# Reading the interface between a minibinder and a tail assembly chaperone

The starting design is a helical minibinder of 82 residues, modelled with its first helix lying across the target, a tail assembly chaperone.

Target sequence: MAQKKTLDLLKESFDLSKRRKFDVKDDNGNVVVSLYFKAITRADRARATQRAGSDDPLIVSTHMLCQLAEKEDGTKAFHPADFANLQNELPENVLNEIELFLFGVNQNANIDNAKES

Starting design: SEEEEEAKEAKFLAGILYRLYNYAKYLIKKSKRKTSKPRRRLLKAMKKAKGADKNNVEELEKLIEELAEAVAEVKAEEAAAQ

Here is the predicted structure of the unmutated complex.
Amino acid sequence: MAQKKTLDLLKESFDLSKRRKFDVKDDNGNVVVSLYFKAITRADRARATQRAGSDDPLIVSTHMLCQLAEKEDGTKAFHPADFANLQNELPENVLNEIELFLFGVNQNANIDNAKES
Amino acid sequence: SEEEEEAKEAKFLAGILYRLYNYAKYLIKKSKRKTSKPRRRLLKAMKKAKGADKNNVEELEKLIEELAEAVAEVKAEEAAAQ
Repeated sequence: MAQKKTLDLLKESFDLSKRRKFDVKDDNGNVVVSLYFKAITRADRARATQRAGSDDPLIVSTHMLCQLAEKEDGTKAFHPADFANLQNELPENVLNEIELFLFGVNQNANIDNAKES
Repeated sequence: SEEEEEAKEAKFLAGILYRLYNYAKYLIKKSKRKTSKPRRRLLKAMKKAKGADKNNVEELEKLIEELAEAVAEVKAEEAAAQ
């Protein structure tokens, strides 16, 4: 059926269950924890905005983190109560790095770029 | 309206730029190499980002791309040094 080709191609090109992996590292380069994220939909952002009760992007983004971040086994990495600790106690550079990854901002060289040096 | 949608997009992008800028500051403070090509590029990109028009979607998108690339280069340099 020609009429379904574009959307079907997009769905086939994206494994909706496939997750992106982000390794949170300490100052020595050791992996402290790995976080996994499924593809983010507009509905995910809308839900986080609703729960935030605000359009402040720094508040919405941390709600998205709590809703979407998974452990390797597929369970949630954070509890809803962790929102306050993430905002108030996690070092800002760590939170910023995680949330930039969540939004798909390419802040890391790929494997080939990492080996260049 | 179109103006309202552009304002929402600009606000979202400004938040991303803010996170990138603060992460870049962290990298500069943590960097063991005080002079390098990636470091100079990152400092230049940070200077441009600091002066950004937070209402200009096209400018914000360009600055985010430039700053993210510069951040990635410094991160790659730091990883190779370990």

All structures here are predictions, and effects on binding are computed from them rather than measured.

Along binder helix 1, Phe12, Ile16 and Leu20 cover a hydrophobic patch formed by the target's Leu100, Phe103 and Val105. Binder Arg19 lies between target Leu58, Asn96 and Leu100, while Tyr23 and Tyr26 meet the target around Glu97 and Asn93. Helix 3 adds contacts through Ala72 and Lys75. Each step is compared with the working design, the best one found up to that point.

## p.Phe12Gly + p.Tyr18Glu + p.Tyr26Phe

Together, these substitutions are expected to reduce affinity sharply. The variant cannot be placed confidently, so only the old contacts guide us. Glycine removes the ring that rests on target Arg45 and Phe103, glutamate replaces a hydrogen-bond donor to target Glu92 with a like charge, and phenylalanine lacks the hydroxyl that bonds to target Asp27. Any of these could contribute.

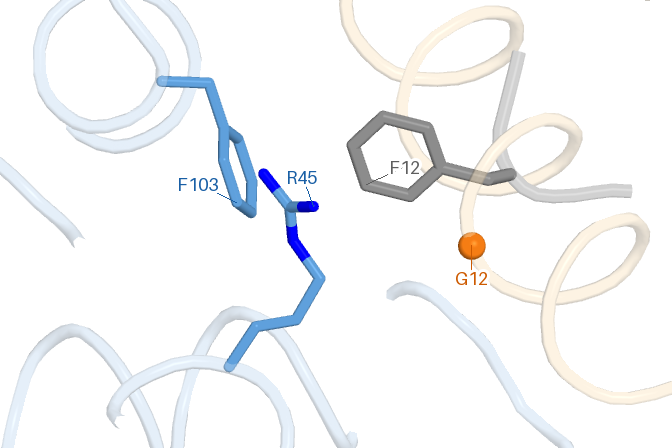
The p.Phe12Gly site with target Arg45 and Phe103, showing the old side chain in gray, the new in orange and target residues in blue. Dashes in these pictures mark polar contacts in a single prediction; the discussion ignores those that don't recur across predictions.

## p.Lys30Pro

Proline here is expected to reduce affinity, and the pose becomes uncertain. Binder Lys30 forms a salt bridge with target Asp27. Proline cannot replace that charge and, lacking a backbone NH, may also distort helix 1.

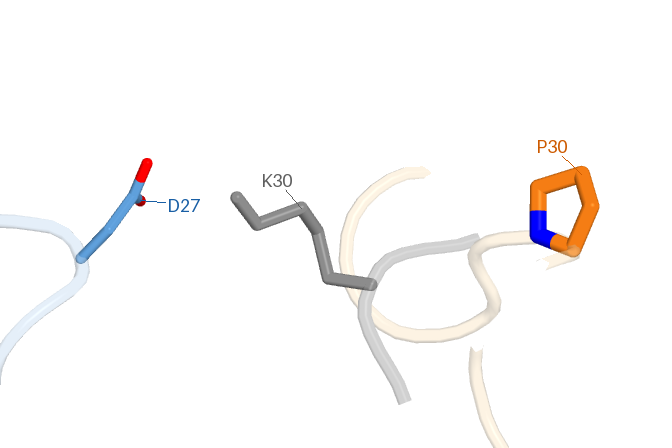
p.Lys30Pro near target Asp27, with the variant laid onto the earlier pose.

## p.Leu20Ile + p.Asn22Ala + p.Tyr26His

Lower affinity is expected from this trio. Binder Ile20 keeps target Leu100 but loses Val105, and His26 stays against target Asn93 without the bond to Asp27. Binder position 22 hardly meets the target either way. The thinner interface plausibly explains the result, though no single substitution can be blamed.

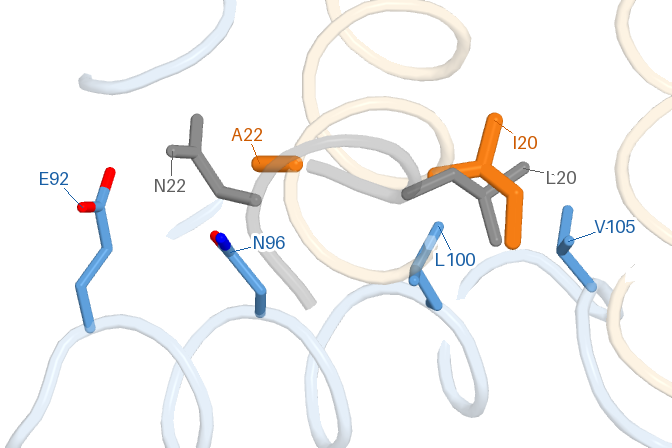
p.Leu20Ile and p.Asn22Ala with target Glu92, Asn96, Leu100 and Val105.

## p.Arg19Tyr

This substitution is expected to reduce affinity greatly, and no reliable pose emerges. Besides its packing, binder Arg19 hydrogen-bonds to target Ser61 and the Pro57 backbone and pairs with Glu99. A broad, rigid ring may simply not fit the space that the flexible arginine threads through.

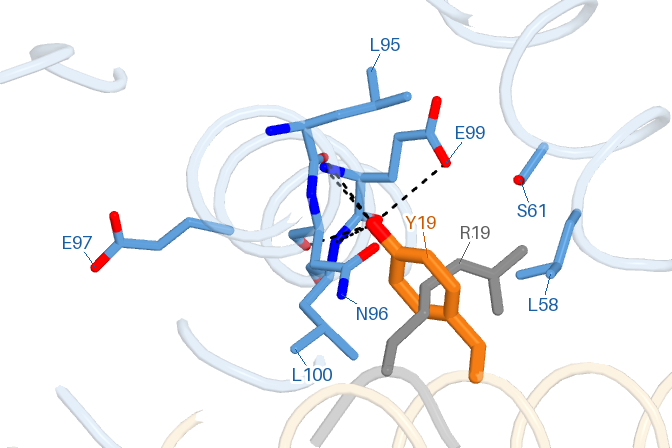
p.Arg19Tyr among target residues including Leu58, Ser61, Asn96, Glu99 and Leu100.

## p.Ala80Gln

Expected affinity is essentially unchanged. Neither side chain at this position near the end of binder helix 3 holds a contact with the target, and the starting design remains the working design.

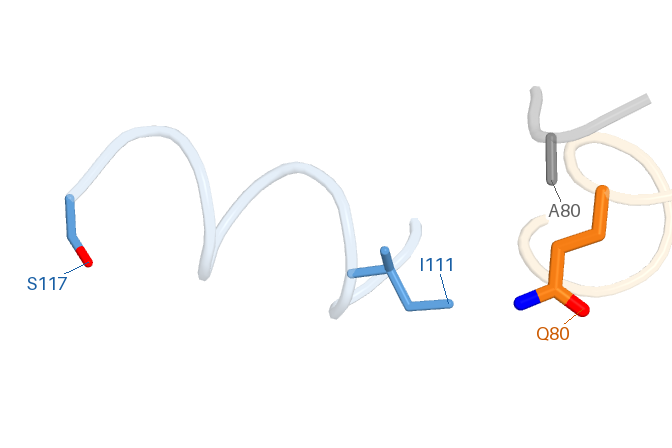
p.Ala80Gln with target Ile111 and Ser117.

## p.Tyr23Glu + p.Val71Ala + p.Ala72Phe

The combination is expected to reduce affinity severely, leaving the pose in doubt. Binder Tyr23 lies against target Asn93 and Glu97 and hydrogen-bonds to the latter, so a glutamate there probably meets repulsion. Binder Val71 only grazes target Gln107, but Phe72 may crowd Gln107 and Asn108, where alanine fits. These effects cannot be separated.

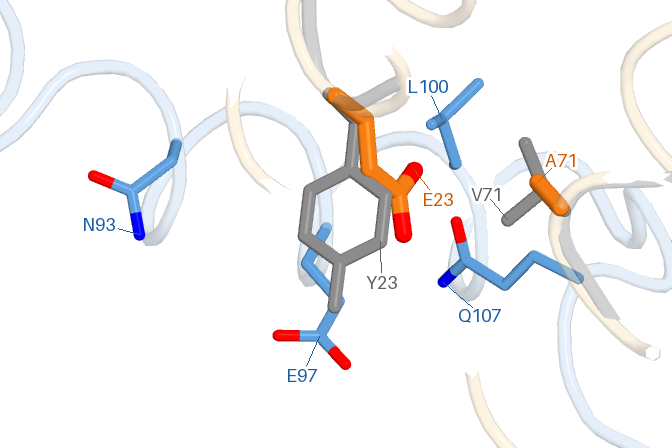
p.Tyr23Glu and p.Val71Ala, laid onto the earlier pose, with target Asn93, Glu97, Leu100 and Gln107.

## p.Glu69Gln + p.Ala72Gly + p.Glu77Leu

These three are expected to enhance affinity, and all enter the working design. The contacts offer little explanation. Binder Gln69 just reaches target Asn106, Gly72 trades alanine's packing for a light touch on target residues 107 to 109, and Leu77 has no lasting contact. Removing two negative charges may suit this acidic target surface, but that is only an inference.

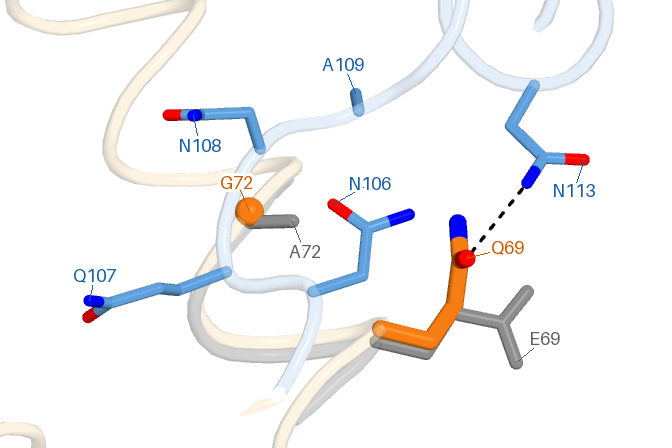
p.Ala72Gly and p.Glu69Gln beside target Asn106, Gln107, Asn108, Ala109 and Asn113.

## p.Lys11Tyr + p.Gly15Glu + p.Tyr26Phe

A large reduction in affinity is expected, with no trustworthy pose. Tyrosine cannot keep binder Lys11's salt bridge with target Asp55. Glu15 adds bulk and charge where glycine skims target Pro57 and Leu58, and Phe26 again removes a hydroxyl. Crowding and poorer charge pairing are both plausible causes.

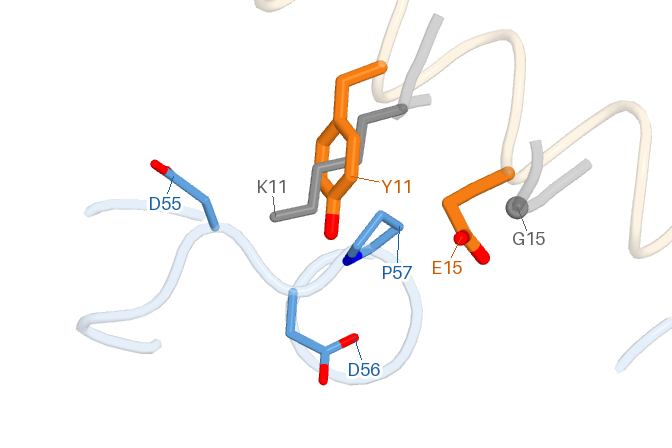
p.Lys11Tyr and p.Gly15Glu with target Asp55, Asp56 and Pro57.

## p.Tyr23Met + p.Lys30Arg + p.Glu73Val

This set is expected to leave affinity about level and is not kept. Binder Met23 still lies against target Glu97, though without the hydrogen bond or the Asn93 contact. Arg30 bonds to the backbone of target Asp27, which Lys30 now only brushes, and position 73 stays marginal. Binder Lys11 also loses target Asp55. Gains and losses may offset one another.

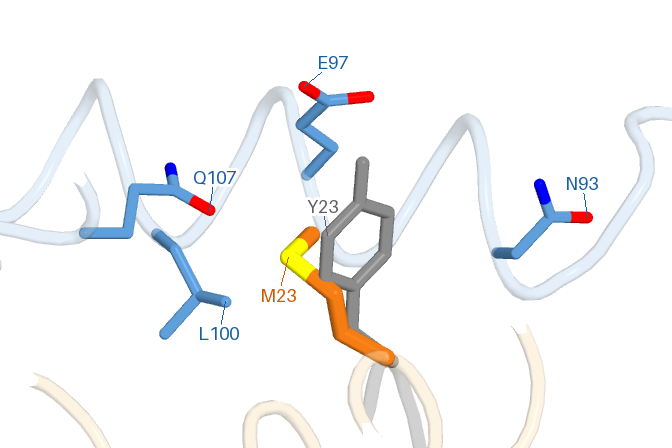
p.Tyr23Met with target Asn93, Glu97, Leu100 and Gln107.

## p.Phe12Tyr

Adding this hydroxyl is expected to reduce affinity. The binder's ring still rests on target Arg45 and Phe103. Elsewhere, binder Glu9 gains a salt bridge with target Arg45, while Tyr18 loses its bond to target Glu92. These shifts do not clearly explain the result, though a polar group may be costly in this largely hydrophobic spot.

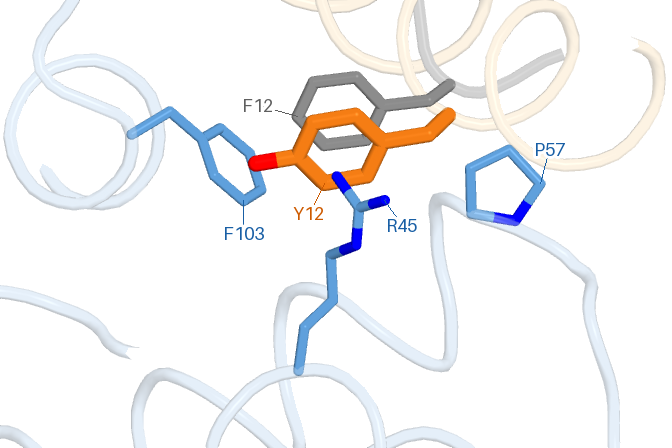
p.Phe12Tyr with target Arg45, Pro57 and Phe103.

## p.Arg19His + p.Tyr26Arg + p.Gly72Thr

Affinity is expected to fall steeply, and the variant has no dependable placement. Histidine again puts a ring at binder position 19, Arg26 removes the aromatic face from target Asn93, and Thr72 adds a branched side chain beside the target's Gln107 loop. The result echoes p.Arg19Tyr but cannot be assigned to histidine alone.

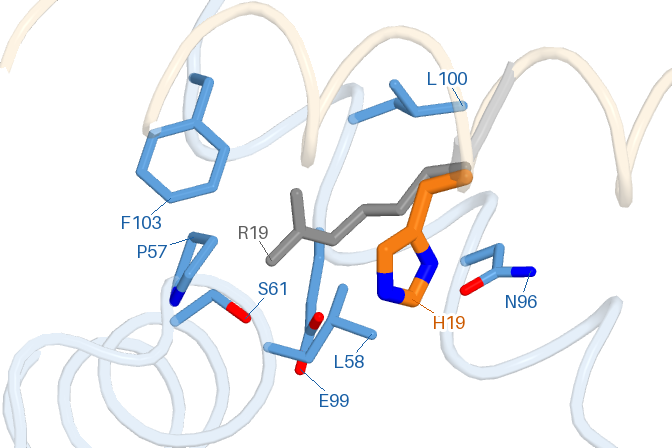
p.Arg19His, laid onto the earlier pose, among target residues including Leu58, Ser61, Glu99 and Leu100.

## p.Arg19Ile

Isoleucine is expected to enhance affinity and joins the working design. It gives up arginine's hydrogen bonds and salt bridge but keeps the packing against target Leu58, Asn96 and Leu100. Binder Tyr23 now also reaches target Asn96 and Leu100, and Glu9 pairs with target Arg45, although Tyr18 loses its bond to target Glu92.

Arginine's polar network is therefore dispensable in the model. A compact aliphatic side chain probably suits the two target leucines without the cost of stripping water from a charge, while tyrosine's poor showing suggests that shape matters too.

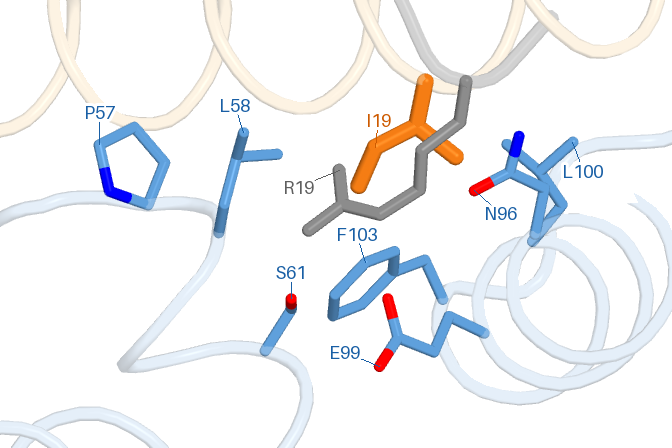
p.Arg19Ile among target residues including Leu58, Ser61, Asn96, Glu99 and Leu100.

## p.Val74Phe

An enhancement of affinity is expected, so Phe74 is carried forward. Neither residue makes a persistent target contact. Elsewhere, binder Tyr26 gains a hydrogen bond to target Asn93, and Tyr23 loses touch with target Asn96. The larger side chain may adjust how the binder's helices sit together, but any such effect is indirect and uncertain.

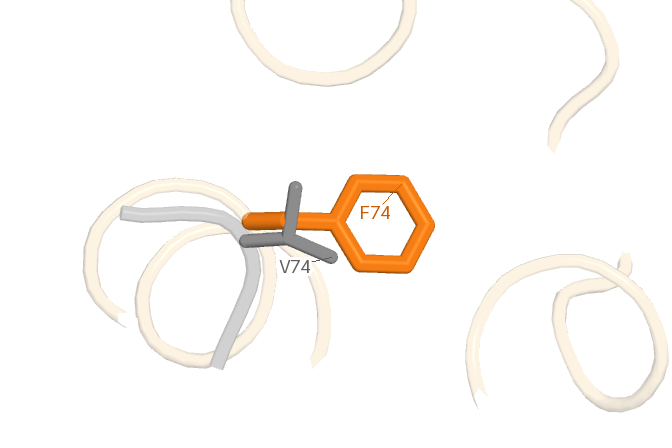
p.Val74Phe, with no target residue close enough to be drawn.

## p.Glu3Ala

No appreciable change in affinity is expected. Binder position 3 stays off the interface, and although Phe12 picks up a contact with target Pro57, the working design keeps its glutamate.

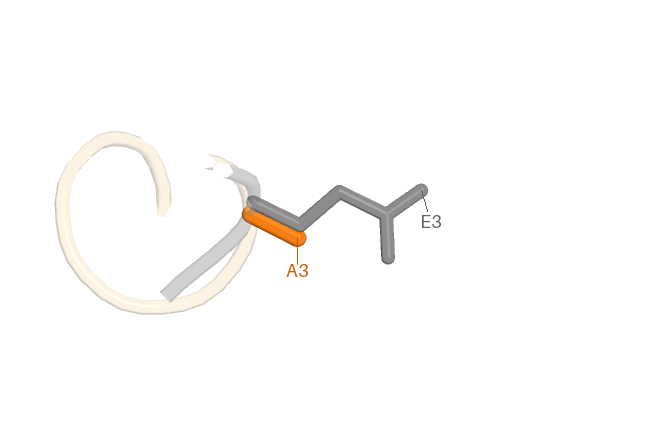
p.Glu3Ala, with no target residue near enough to appear.

## p.Tyr26Glu

Glutamate in this position is expected to reduce affinity. It still touches target Asn93 but loses tyrosine's hydrogen bond to it. It also brings negative charge toward the target helix bearing Glu92 and Glu97, which may add to the cost.

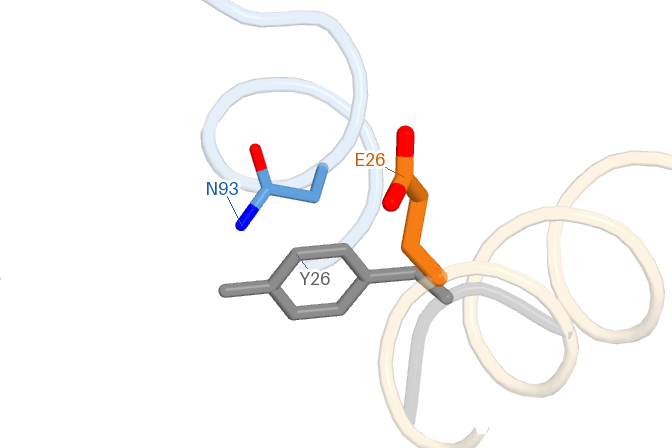
p.Tyr26Glu beside target Asn93.

## p.Ala81Ser

This substitution is expected to be neutral for affinity and is left behind. Binder position 81 holds no target contact, and a salt bridge appearing between binder Lys37 and target Glu116 brings no evident benefit.

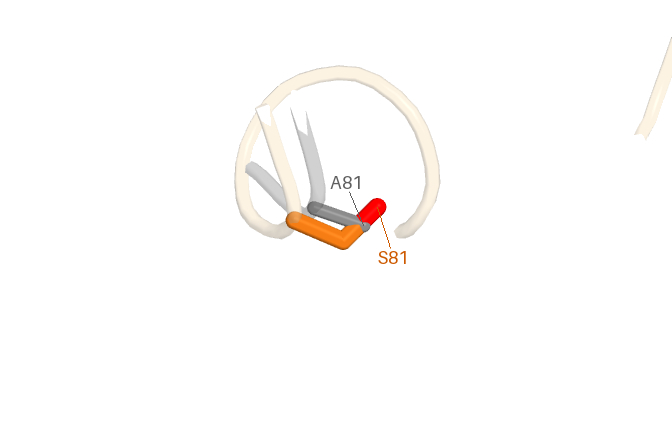
p.Ala81Ser, with no target residue within drawing range.

## p.Asn22Lys

Affinity is expected to stay much the same, so Asn22 remains. Binder Lys22 forms a salt bridge with target Glu92, whereas asparagine only skirts target Asn96. Exposed charge pairs often gain little because water already satisfies both partners, which may apply here.

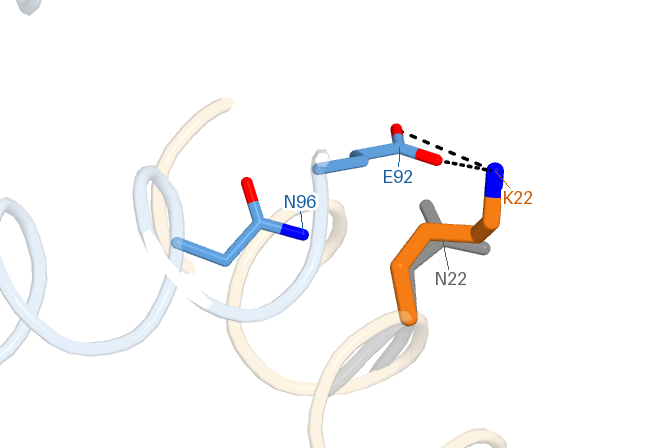
p.Asn22Lys with target Glu92 and Asn96.

## p.Pro38Tyr

The expected effect on affinity is negligible, and the substitution is not adopted. From binder helix 2, tyrosine reaches target Ala114 and Glu116 and hydrogen-bonds to the latter, where proline makes no stable contact. This end of the target may be too mobile to reward the extra contacts.

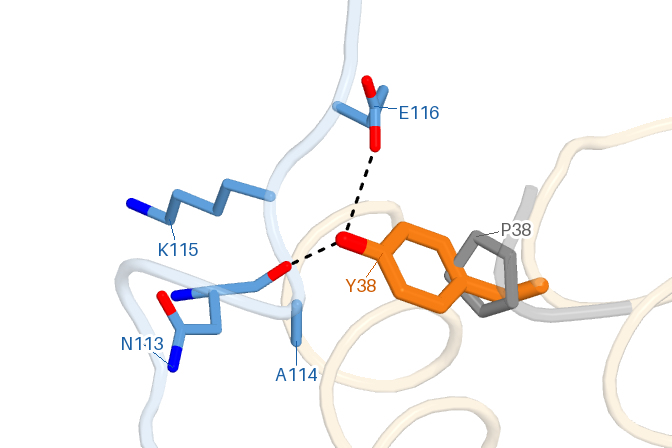
p.Pro38Tyr with target Asn113, Ala114, Lys115 and Glu116.

## p.Glu61Arg

Reversing this charge is expected to leave affinity roughly as it is. Neither side chain on binder helix 3 engages the target, and the working design stands.

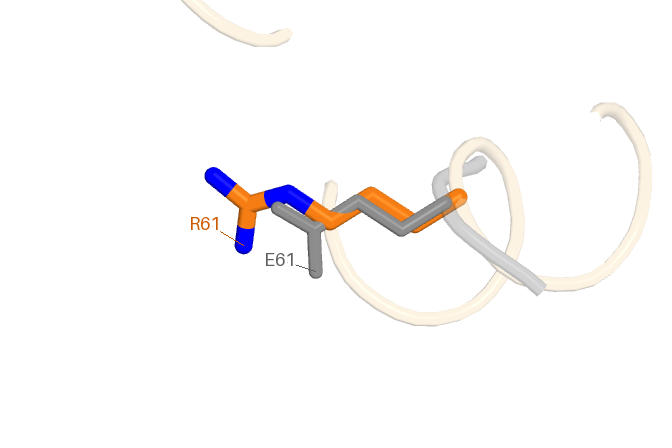
p.Glu61Arg, with no target residue close enough to show.

## The final design

The best design carries p.Arg19Ile + p.Glu69Gln + p.Ala72Gly + p.Val74Phe + p.Glu77Leu. Its interface is confidently predicted, and it is expected to have much higher affinity than the starting design.

Final sequence: SEEEEEAKEAKFLAGILYILYNYAKYLIKKSKRKTSKPRRRLLKAMKKAKGADKNNVEELEKLIEELAQAVGEFKALEAAAQ

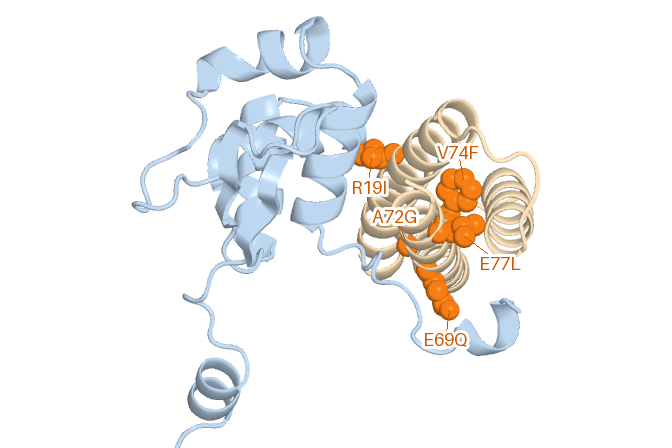
The whole final complex, with the target in pale blue, the binder in pale orange and side chains that differ from the start as orange spheres.

## What this target wants from a binder

The predictions favor a hydrophobic stripe along binder helix 1. Phe12 meets target Arg45, Met64 and Phe103, Ile16 meets Phe103, Ile19 meets Leu58, Asn96 and Leu100, and Leu20 meets Leu100 and Val105. Binder Tyr18 adds packing on target Leu58, and Ile64 on Val105. The clearest preferences are phenylalanine over tyrosine at binder position 12 and a compact aliphatic residue at 19.

Around that stripe, the favored design uses tyrosines that both pack and hydrogen-bond: Tyr23 with target Glu97, and Tyr26 with target Asn93. Methionine at 23 is tolerated in one combination. Binder Glu9, Lys11 and Lys75 pair with target Arg45, Asp55 and Glu97, respectively. Helix 3 fares better with Phe74 and with Gln69, Gly72 and Leu77 as a group, for reasons the contacts leave open.

The predictions disfavor tyrosine at binder position 19, glutamate at 26 and proline at 30. Larger residues at 15 or 72 and glutamate at 18 or 23 also look risky, although they appear only in combinations. Extra contacts at the rim bring little expected gain.